The starting design is an antibody Fv directed at a DUF4160 domain-containing protein from Eggerthellaceae. It sits across a helix of the target and the neighboring loops and strands. All structures and binding outcomes here are computed by a model, not measured.

Target sequence: MPTLARFYGIIIRMYFLGADHNPPHIHAIYGEDTAAFAIRTGEIIEGDFPKRAAGMVREWMRLNEQDLLEMWETQEFKKLEPLD

Starting design: VH: EVQLVESGGGLVQPGGSLRLSCAASGFSVYTYPIHWVRQAPGKGLEWLGEIFLRIRFIDYADSVKGRFTISADTSKNTAYLQMNSLRAEDTAVYYCARDLMTDRQFGLAYWGQGTLVTVSS VL: DIQMTQSPSSLSASVGDRVTITCRASQDVYKFLAWYQQKPGKAPKLLIYSADYLQSGVPSRFSGSGSGTDFTLTISSLQPEDFATYYCQQLYESPYTFGQGTKVEIK

Folding the sequences together gives this model.
């Protein structure tokens, strides 16, 4: 389960939820909170997340949307730049 | 060197309005969260809210939500606290502060000197 | 909201004493915890960030420890300039609440 980025105490990973008919998404970890975020919309599709941390994930996803969608389709993963 | 200077405090009647300014230097108000914190006379510190322009995020404590509005102007490198419907319990010294916001760094490292707001009849 | 409870609310101590102040969170805040010192008429000063890291310019007699819900600020040998009020603050989830403060007074 590859870690794509880390920033401000947040870890970003990509893997499928069990049912696999979810939209393209990433998983974020903050402390022990986890949530799945839809790449195209930024909506949380599973879990819950503190408000500021979710904002940071959404901004990072917006900056990296095309790379994230490509990695989702190809399953060829690379590390991305952290939120700066 | 990082500096924050609050201004705009003063005496105001209950129900009135006041706008505080937090002029920043040595960093951009776009890049780092700016927090507002107040301290009533003889009391502890109370977090009021933050603005984090980089991620389009603003949040408030329940005690002031709906009455106070946080904003910022990057061209002036200044954050603002607009206070409406003021009450006697809003009497306090108001501080602005910058979060460290480096990897795993969580703490208000830089504070202004504070500005006093007195709400009385 | 996460409540932060400090103990004790006040204490009296002599120069050279070891002073310990605790902070308890109502839920897990991991290491997202800061400690501040405040002297009368002054803004708070950050001492410890991320539970146990010493802020630049803070004397090494100050230290922080803990994670999760229980945190401690220690002053290994109290100095005259350390008589102040100390606050903890959680920075895990908004509202980023402070403890009620601990006043350290001269004995």
């Amino acid at each position: 389960m590859p870690t794509l980025a880390r920033f401000y105490g947040i870890i970003i990973r990509m893997y499928f939820l069990g049912a696999d008919h979810n939209p393209p998404h990433i998983h974020a970890i903050y402390g022990e909170d986890t949530a799945a975020f839809a790449i195209r919309t930024g909506e949380i599709i599973e879990g819950d997340f503190p408000k500021r941390a979710a904002g940071m994930v959404r901004e990072w996803m917006r900056l990296n949307e095309q790379d994230l969608l490509e990695m989702w389709e190809t399953q060829e993963f690379k590390k991305l730049e952290p939120l700066d | 060197e990082v500096q924050l200077v609050e201004s705009g405090g003063g005496l105001v009647q209950p129900g009135g309005s006041l706008r505080l300014s937090c002029a920043a230097s040595g960093f951009s108000v776009y890049t780092y969260p700016i927090h507002w914190v107040r301290q009533a006379p003889g009391k502890g510190l109370e977090w009021l809210g933050e603005i984090f322009l980089r991620i389009r995020f603003i949040d408030y404590a329940d005690s002031v939500k709906g009455r106070f509005t946080i904003s910022a102007d990057t061209s002036k490198n200044t954050a603002y606290l607009q206070m409406n419907s003021l009450r006697a319990e809003d009497t306090a010294v108001y501080y602005c502060a910058r979060d460290l916001m480096t990897d795993r760094q969580f703490g208000l490292a830089y504070w202004g000197q504070g500005t006093l707001v007195t709400v009385s009849s | 909201d996460i409540q932060m409870t400090q103990s004790p609310s006040s204490l009296s101590a002599s120069v050279g004493d070891r002073v310990t102040i605790t902070c308890r969170a109502s839920q897990d805040v991991y290491k997202f915890l800061a400690w501040y010192q405040q002297k009368p008429g002054k803004a708070p000063k950050l001492l410890i960030y991320s539970a146990d890291y010493l802020q630049s310019g803070v004397p090494s007699r100050f230290s922080g420890s803990g994670s999760g819900t229980d945190f401690t600020l220690t002053i290994s040998s109290l100095q005259p300039e350390d008589f102040a009020t100390y606050y903890c603050q959680q920075l895990y989830e908004s509202p980023y609440t402070f403890g009620q403060g601990t006043k350290v007074e001269i004995k």

Numbering is sequential along each chain and follows no antibody scheme. Binder residues are marked VH or VL, and all others belong to the target.

CDR-H2 lies along the helix, with VH Phe52, VH Ile55 and VH Phe57 covering the face from Lys51 to Glu59. Target Arg52 forms salt bridges with VH Glu50 and VH Asp99 and a hydrogen bond with VL Tyr96. In CDR-H3, VH Met101 and VH Phe106 rest against target Tyr8, while VL Tyr30, VL Phe32 and VL Tyr92 meet the target stretch from Tyr30 to Asp33.

The first trial, VH Phe57→Leu, is predicted to bind better than the starting design. The ring lies against both Lys51 and Arg52, whereas leucine touches only Arg52. Elsewhere, VH Ile55 gains contact with Arg52 and VH Arg104 with Phe7 and Tyr8, although VH Glu50 and VL Tyr92 give up some packing. A smaller nonpolar side chain may let the loops settle more comfortably. This variant becomes the current lead.

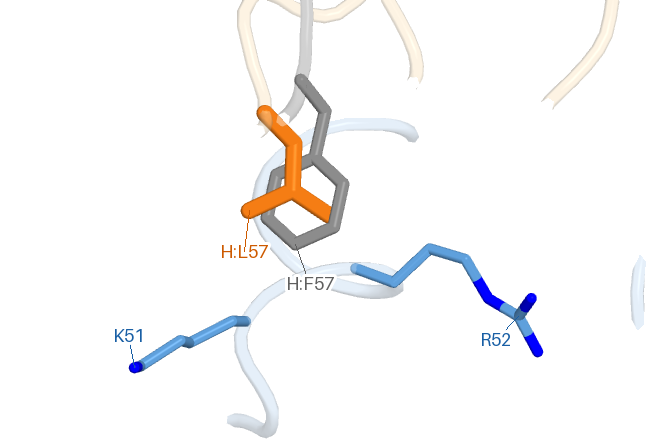
VH Phe57→Leu beside Lys51 and Arg52, with the old side chain gray, the new one orange and target residues blue. These views use one predicted model apiece and draw its polar contacts as dashes; the text follows the consensus of the predictions, so the two can differ.

VH Phe106→His, in CDR-H3, is computed to be strongly unfavorable. In the current lead, the phenyl ring spans Tyr8, Arg52 and Met56. Histidine stays against Tyr8 and adds hydrogen bonds to its backbone and to Arg52, but loses the packing with Arg52 and Met56. The polar bonds apparently cannot replace that nonpolar contact.

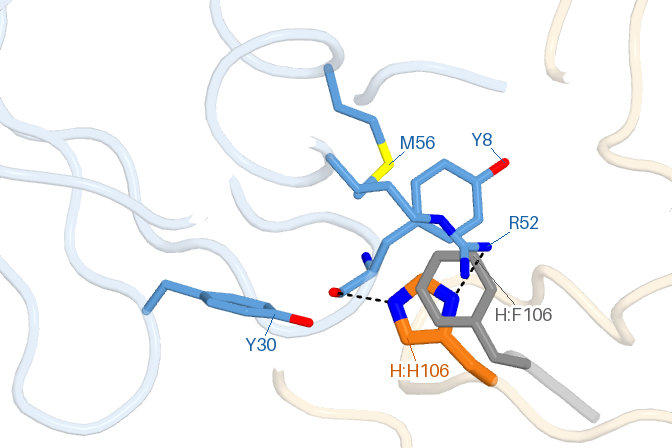
VH Phe106→His among target Tyr8, Tyr30, Arg52 and Met56.

VH Leu57→Tyr underperforms the current lead in silico. With a ring back at this position, the Lys51 contact returns, and VH Arg104 comes away from Phe7, Tyr8 and Pro82. This partly reverses the first trial, suggesting that aromatic bulk here alters how the binder seats.

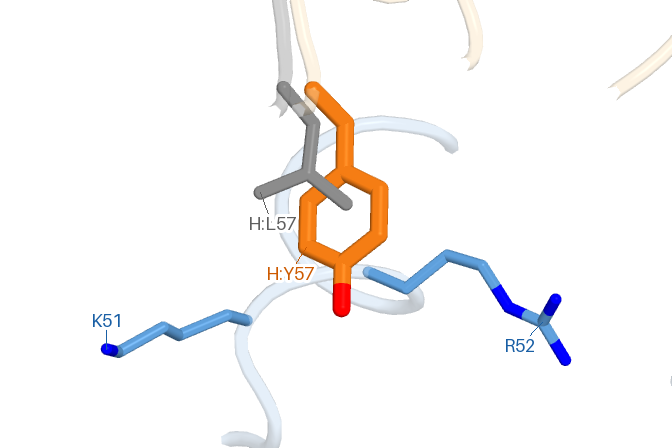
VH Leu57→Tyr next to target Lys51 and Arg52.

With VH Arg104→Val, the design is far less likely to bind, by the model. The arginine in CDR-H3 lies against Phe7, Tyr8 and Pro82, but the valine variant cannot be placed reliably, so its contacts are unknown. Valine branches close to the backbone and may favor a different loop shape.

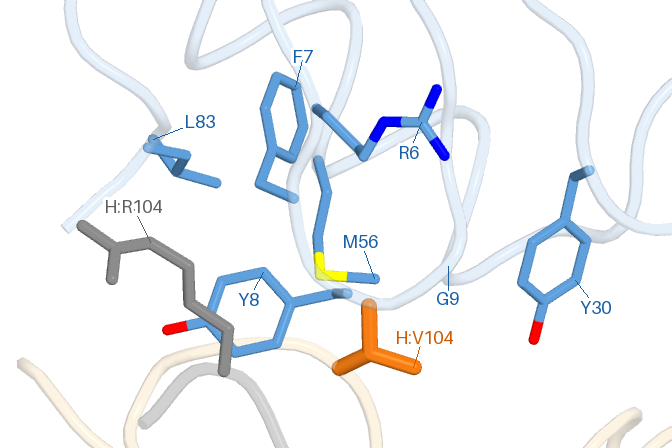
VH Arg104→Val laid onto the current lead's pose, near target Arg6, Phe7 and Tyr8.

VH Phe106→Ala is predicted to destabilize the complex greatly. Alanine keeps no consistent contact where the ring meets Tyr8, Arg52 and Met56, and the binder shifts. VL Tyr30 picks up Asp33, while VH Arg104 loses its packing. The ring's bulk probably helps hold CDR-H3 in position between the target's loop and helix.

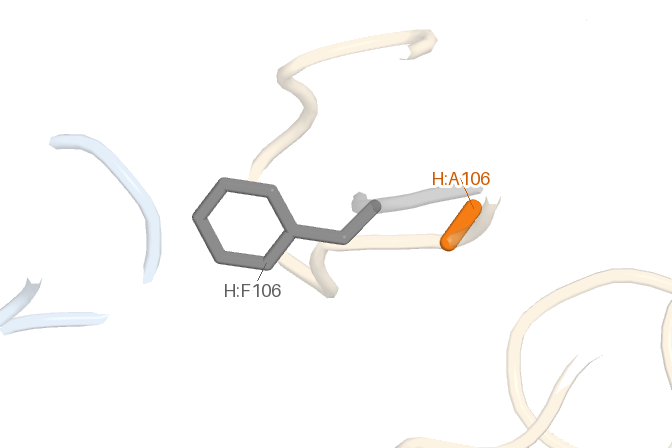
VH Phe106→Ala, with the earlier binder laid onto the new pose.

The next trial, VH Leu57→Asn, is predicted to bind much worse. Asparagine gives up leucine's packing against Arg52 and only grazes Lys51, and VH Arg104 again loses its contacts. Since asparagine is fairly close to leucine in shape, the likely missing ingredient is a nonpolar surface to lay along the arginine side chain of the target.

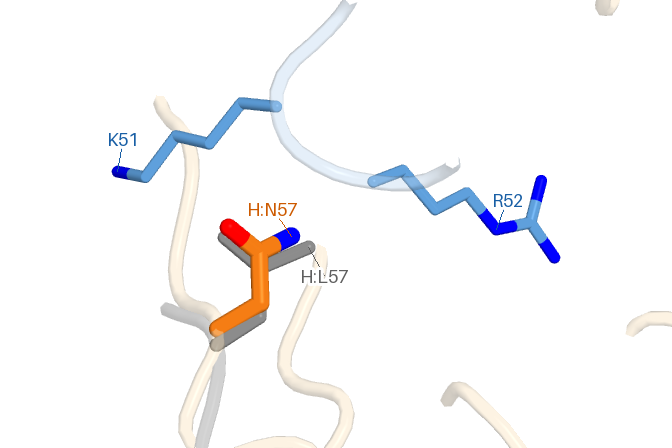
VH Leu57→Asn with target Lys51 and Arg52.

In CDR-L3, VL Tyr92→Thr is computed to be highly unfavorable. The tyrosine rests on target Tyr30 and Gly31 and forms hydrogen bonds with Tyr30 and Asp33. No dependable pose emerges for the variant. Threonine also has a hydroxyl, but presumably lacks the reach and flat surface needed for these interactions.

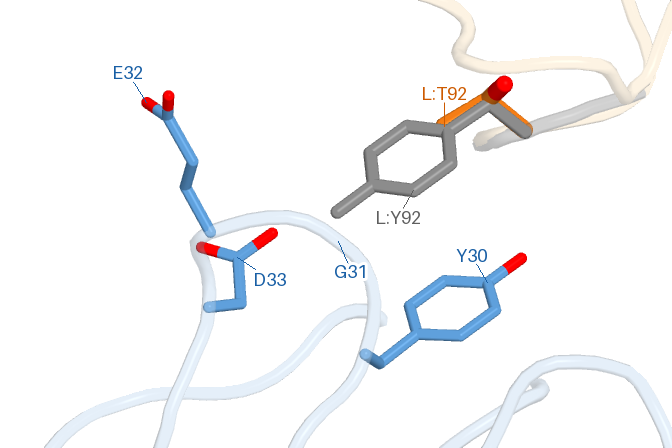
VL Tyr92→Thr overlaid on the current lead's pose, beside target Tyr30 through Asp33.

VL Tyr96→Trp makes the design less likely to bind, by the model. Tryptophan still lies against Arg52 but loses tyrosine's hydrogen bond to it, and VH Phe52 also loses contact with that arginine. A larger ring seems a poor exchange for a well-placed hydroxyl.

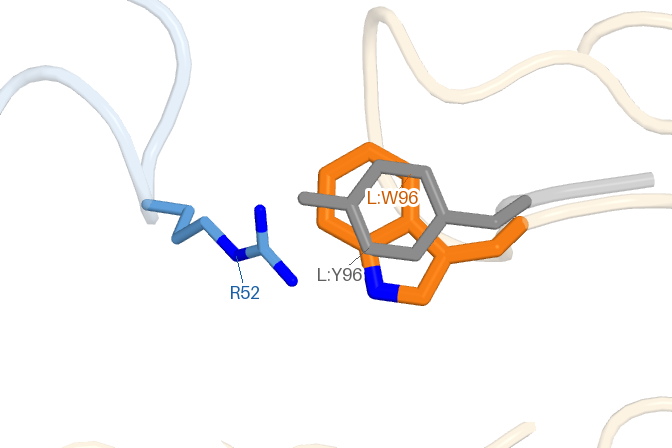
VL Tyr96→Trp beside target Arg52.

VL Tyr92→Met underperforms by a wide margin in silico. Methionine is long enough to touch target Tyr30, but the hydrogen bonds and the Gly31 contact disappear. VH Phe52 and VH Ile55 also come off Arg52. Nonpolar contact alone appears insufficient at this position.

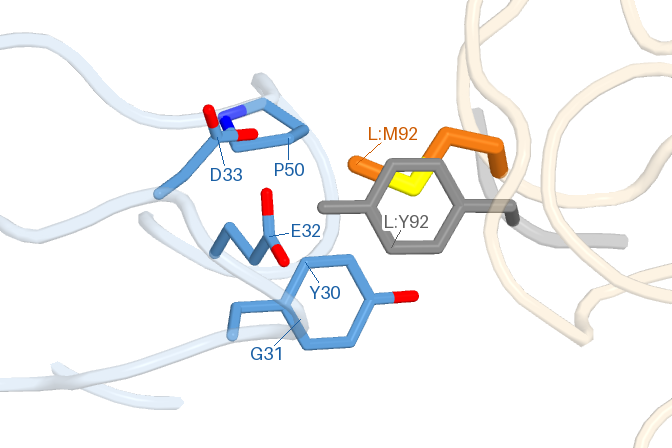
VL Tyr92→Met with target Tyr30 through Asp33 and Pro50.

VL Glu93→Asp, one position along CDR-L3, is predicted to bind worse. Glutamate sits near the similarly charged Asp33, whereas the shorter aspartate rests against Pro50. VH Leu57 gains Lys51 and VH Arg104 loses Phe7. The local change looks helpful, so the contacts do not readily explain the result.

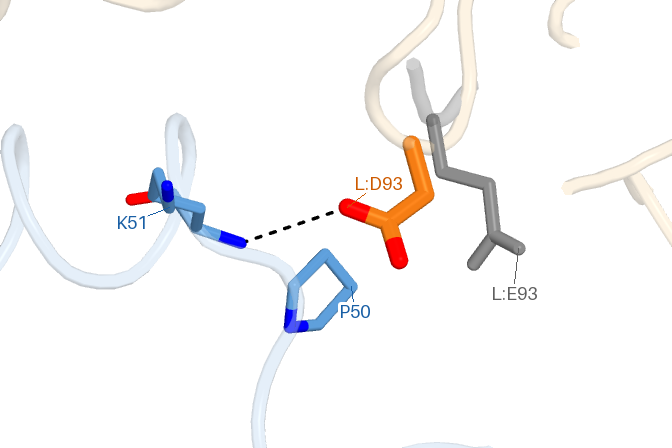
VL Glu93→Asp near target Pro50 and Lys51.

VH Phe106→Tyr is predicted to destabilize the complex severely. The ring keeps Tyr8 and Arg52 but no longer touches Met56, perhaps because the added hydroxyl is hard to accommodate. Histidine, alanine and tyrosine all lose Met56, which points to a close, nonpolar fit around phenylalanine.

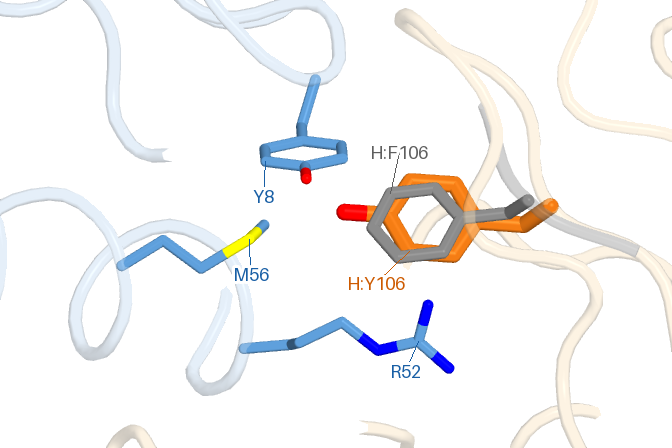
VH Phe106→Tyr among target Tyr8, Arg52 and Met56.

The substitution VH Asp99→Glu is computed to be very unfavorable. Either acid forms the salt bridge with Arg52, but with glutamate VH Arg104 leaves Phe7, Tyr8 and Pro82, while CDR-H2 gains some packing. Fitting an extra methylene into the bridge may displace the rest of CDR-H3.

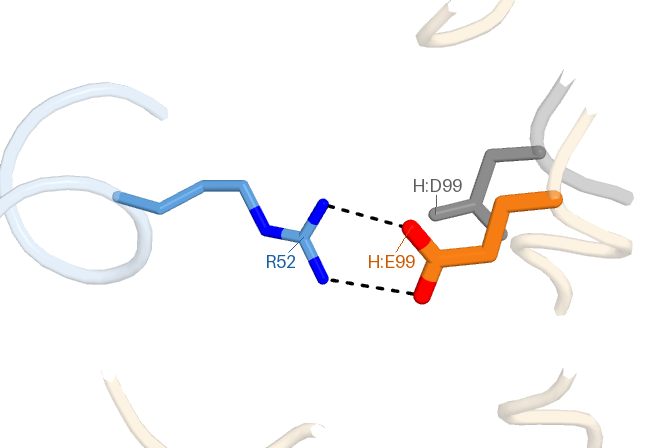
VH Asp99→Glu beside target Arg52.

VL Tyr92→Val is predicted to bind far worse than the current lead. As with threonine, the model cannot place the variant with confidence, so its contacts are unknown. A short, branched side chain probably cannot reproduce tyrosine's packing against target Tyr30 and Gly31, and valine has no hydroxyl to offer Asp33.

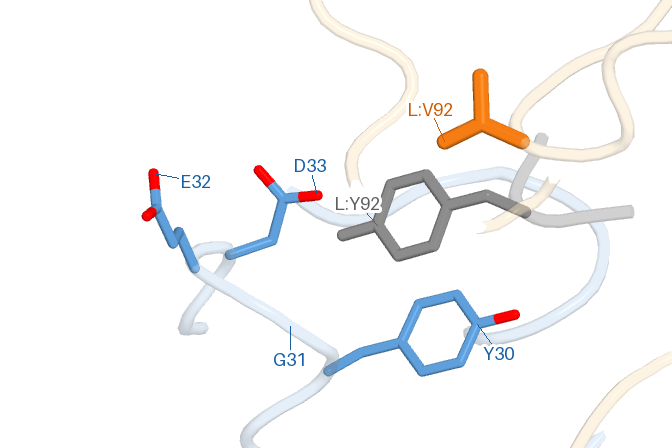
VL Tyr92→Val laid onto the current lead's pose, next to target Tyr30 through Asp33.

In CDR-L1, VL Asp28→Arg leaves the design much less likely to bind, by the model. The aspartate is near target Glu32, so reversing its charge could in principle create a salt bridge. Yet arginine merely brushes Glu32, and VH Arg104 loses Pro82. These small changes do not account for so large a drop.

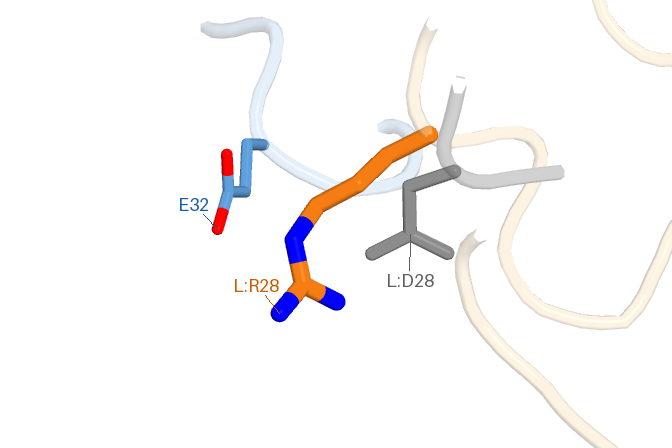
VL Asp28→Arg near target Glu32.

VH Arg104→Pro outperforms the current lead in silico. Proline keeps Tyr8 and gives up Phe7 and Pro82, but the adjacent VH Asp103 now lies against Phe7 and Tyr8 and hydrogen-bonds to the Tyr8 backbone. Proline restricts the backbone and may hold the loop in a shape that presents its neighbor well. The current lead now carries VH Phe57→Leu + VH Arg104→Pro.

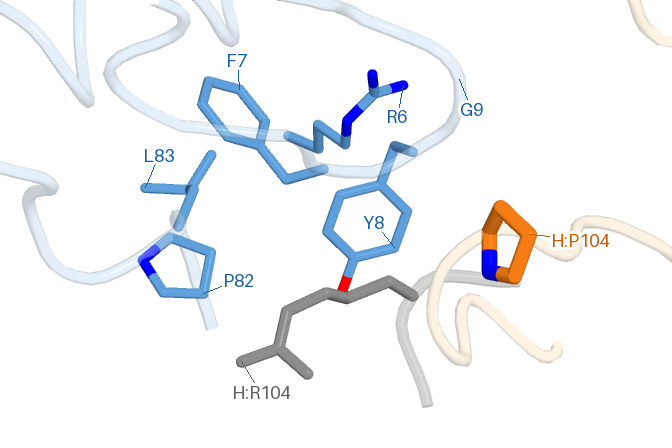
VH Arg104→Pro with target Arg6 through Gly9, Pro82 and Leu83.

On this background, VH Leu57→Tyr is again predicted to bind worse. Tyrosine adds Lys51 to the Arg52 contact, the VH Ile58 backbone bonds to Lys51, and VH Glu50 pairs with Arg52. However, VH Phe52 loses Arg52 and VL Glu93 loses Pro50. The preference for leucine thus holds without VH Arg104, so it cannot rest solely on that residue's contacts.

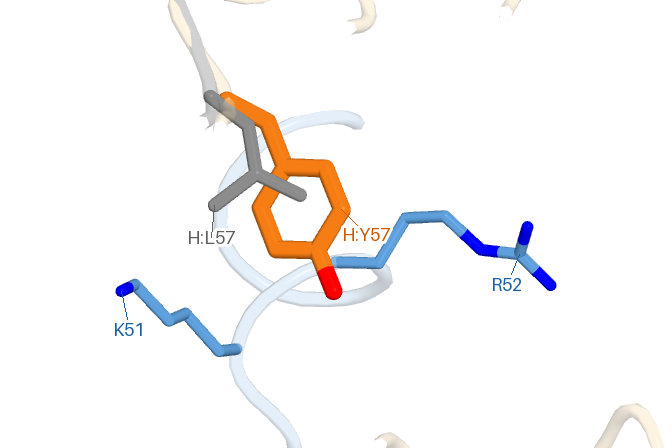
VH Leu57→Tyr alongside target Lys51 and Arg52.

VL Tyr96→Ile is computed to be strongly unfavorable. Isoleucine scarcely reaches Arg52, losing both the packing and the hydrogen bond, and VH Pro104 comes off Tyr8. Tryptophan, which keeps the packing, costs less on the earlier background, suggesting that ring and hydroxyl each contribute.

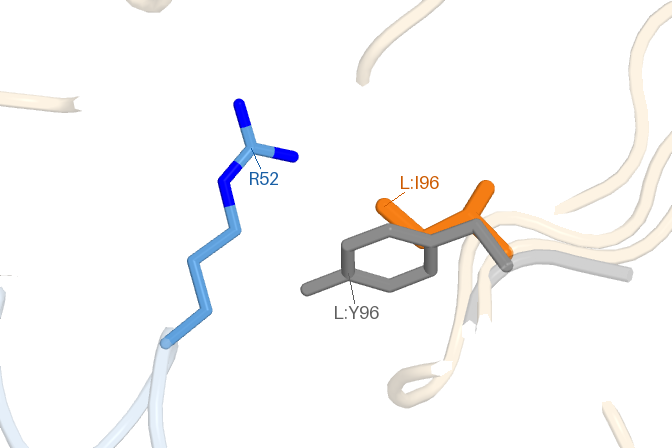
VL Tyr96→Ile next to target Arg52.

VH Pro104→Trp is predicted to bind far worse. Tryptophan touches Phe7 as well as Tyr8, but VH Asp103 loses its packing against both and its hydrogen bond to the Tyr8 backbone. Together with the valine result, this suggests that loop shape matters more here than side-chain surface.

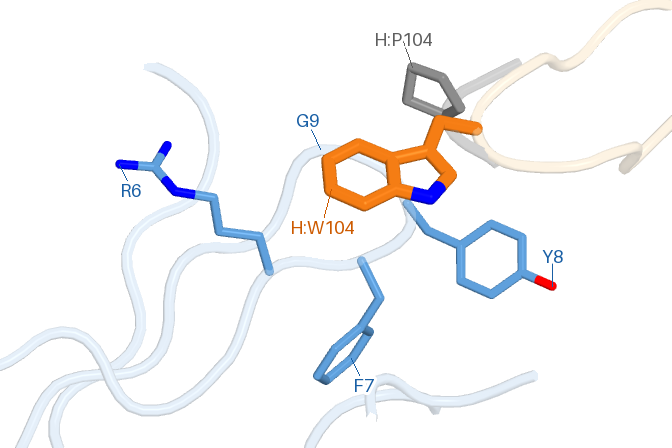
VH Pro104→Trp beside target Arg6 through Gly9.

The best design overall is VH Phe57→Leu + VH Arg104→Pro. It is predicted to bind far better than the starting design, with moderate confidence in the modelled interface.

Final design: VH: EVQLVESGGGLVQPGGSLRLSCAASGFSVYTYPIHWVRQAPGKGLEWLGEIFLRIRLIDYADSVKGRFTISADTSKNTAYLQMNSLRAEDTAVYYCARDLMTDPQFGLAYWGQGTLVTVSS VL: DIQMTQSPSSLSASVGDRVTITCRASQDVYKFLAWYQQKPGKAPKLLIYSADYLQSGVPSRFSGSGSGTDFTLTISSLQPEDFATYYCQQLYESPYTFGQGTKVEIK

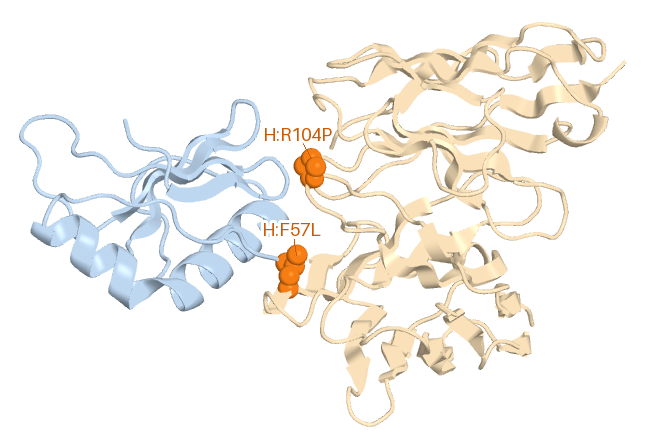
The final complex, with the target pale blue, the binder pale orange and the substituted side chains as orange spheres.

The predictions favor a binder that surrounds target Arg52 while holding the Tyr8 loop and the Tyr30 to Asp33 stretch. Around Arg52, they favor the short acid of VH Asp99, the ring and hydroxyl of VL Tyr96, and a medium-sized aliphatic residue in VH Leu57. VH Phe106 supplies a nonpolar ring joining Tyr8 to Arg52 and Met56, and VL Tyr92 supplies both packing and hydrogen bonds. At the Tyr8 loop, the preference is for a rigid VH Pro104 beside VH Asp103.

By the same predictions, it is best to avoid aromatic or small polar residues at VH 57, valine or tryptophan at VH 104, a smaller or more polar residue at VH 106, and replacement of either CDR-L3 tyrosine. Charge alone is a poor guide, since exchanging one acid for the other at VH 99 or VL 93 and reversing the charge at VL 28 are all computed to be unfavorable.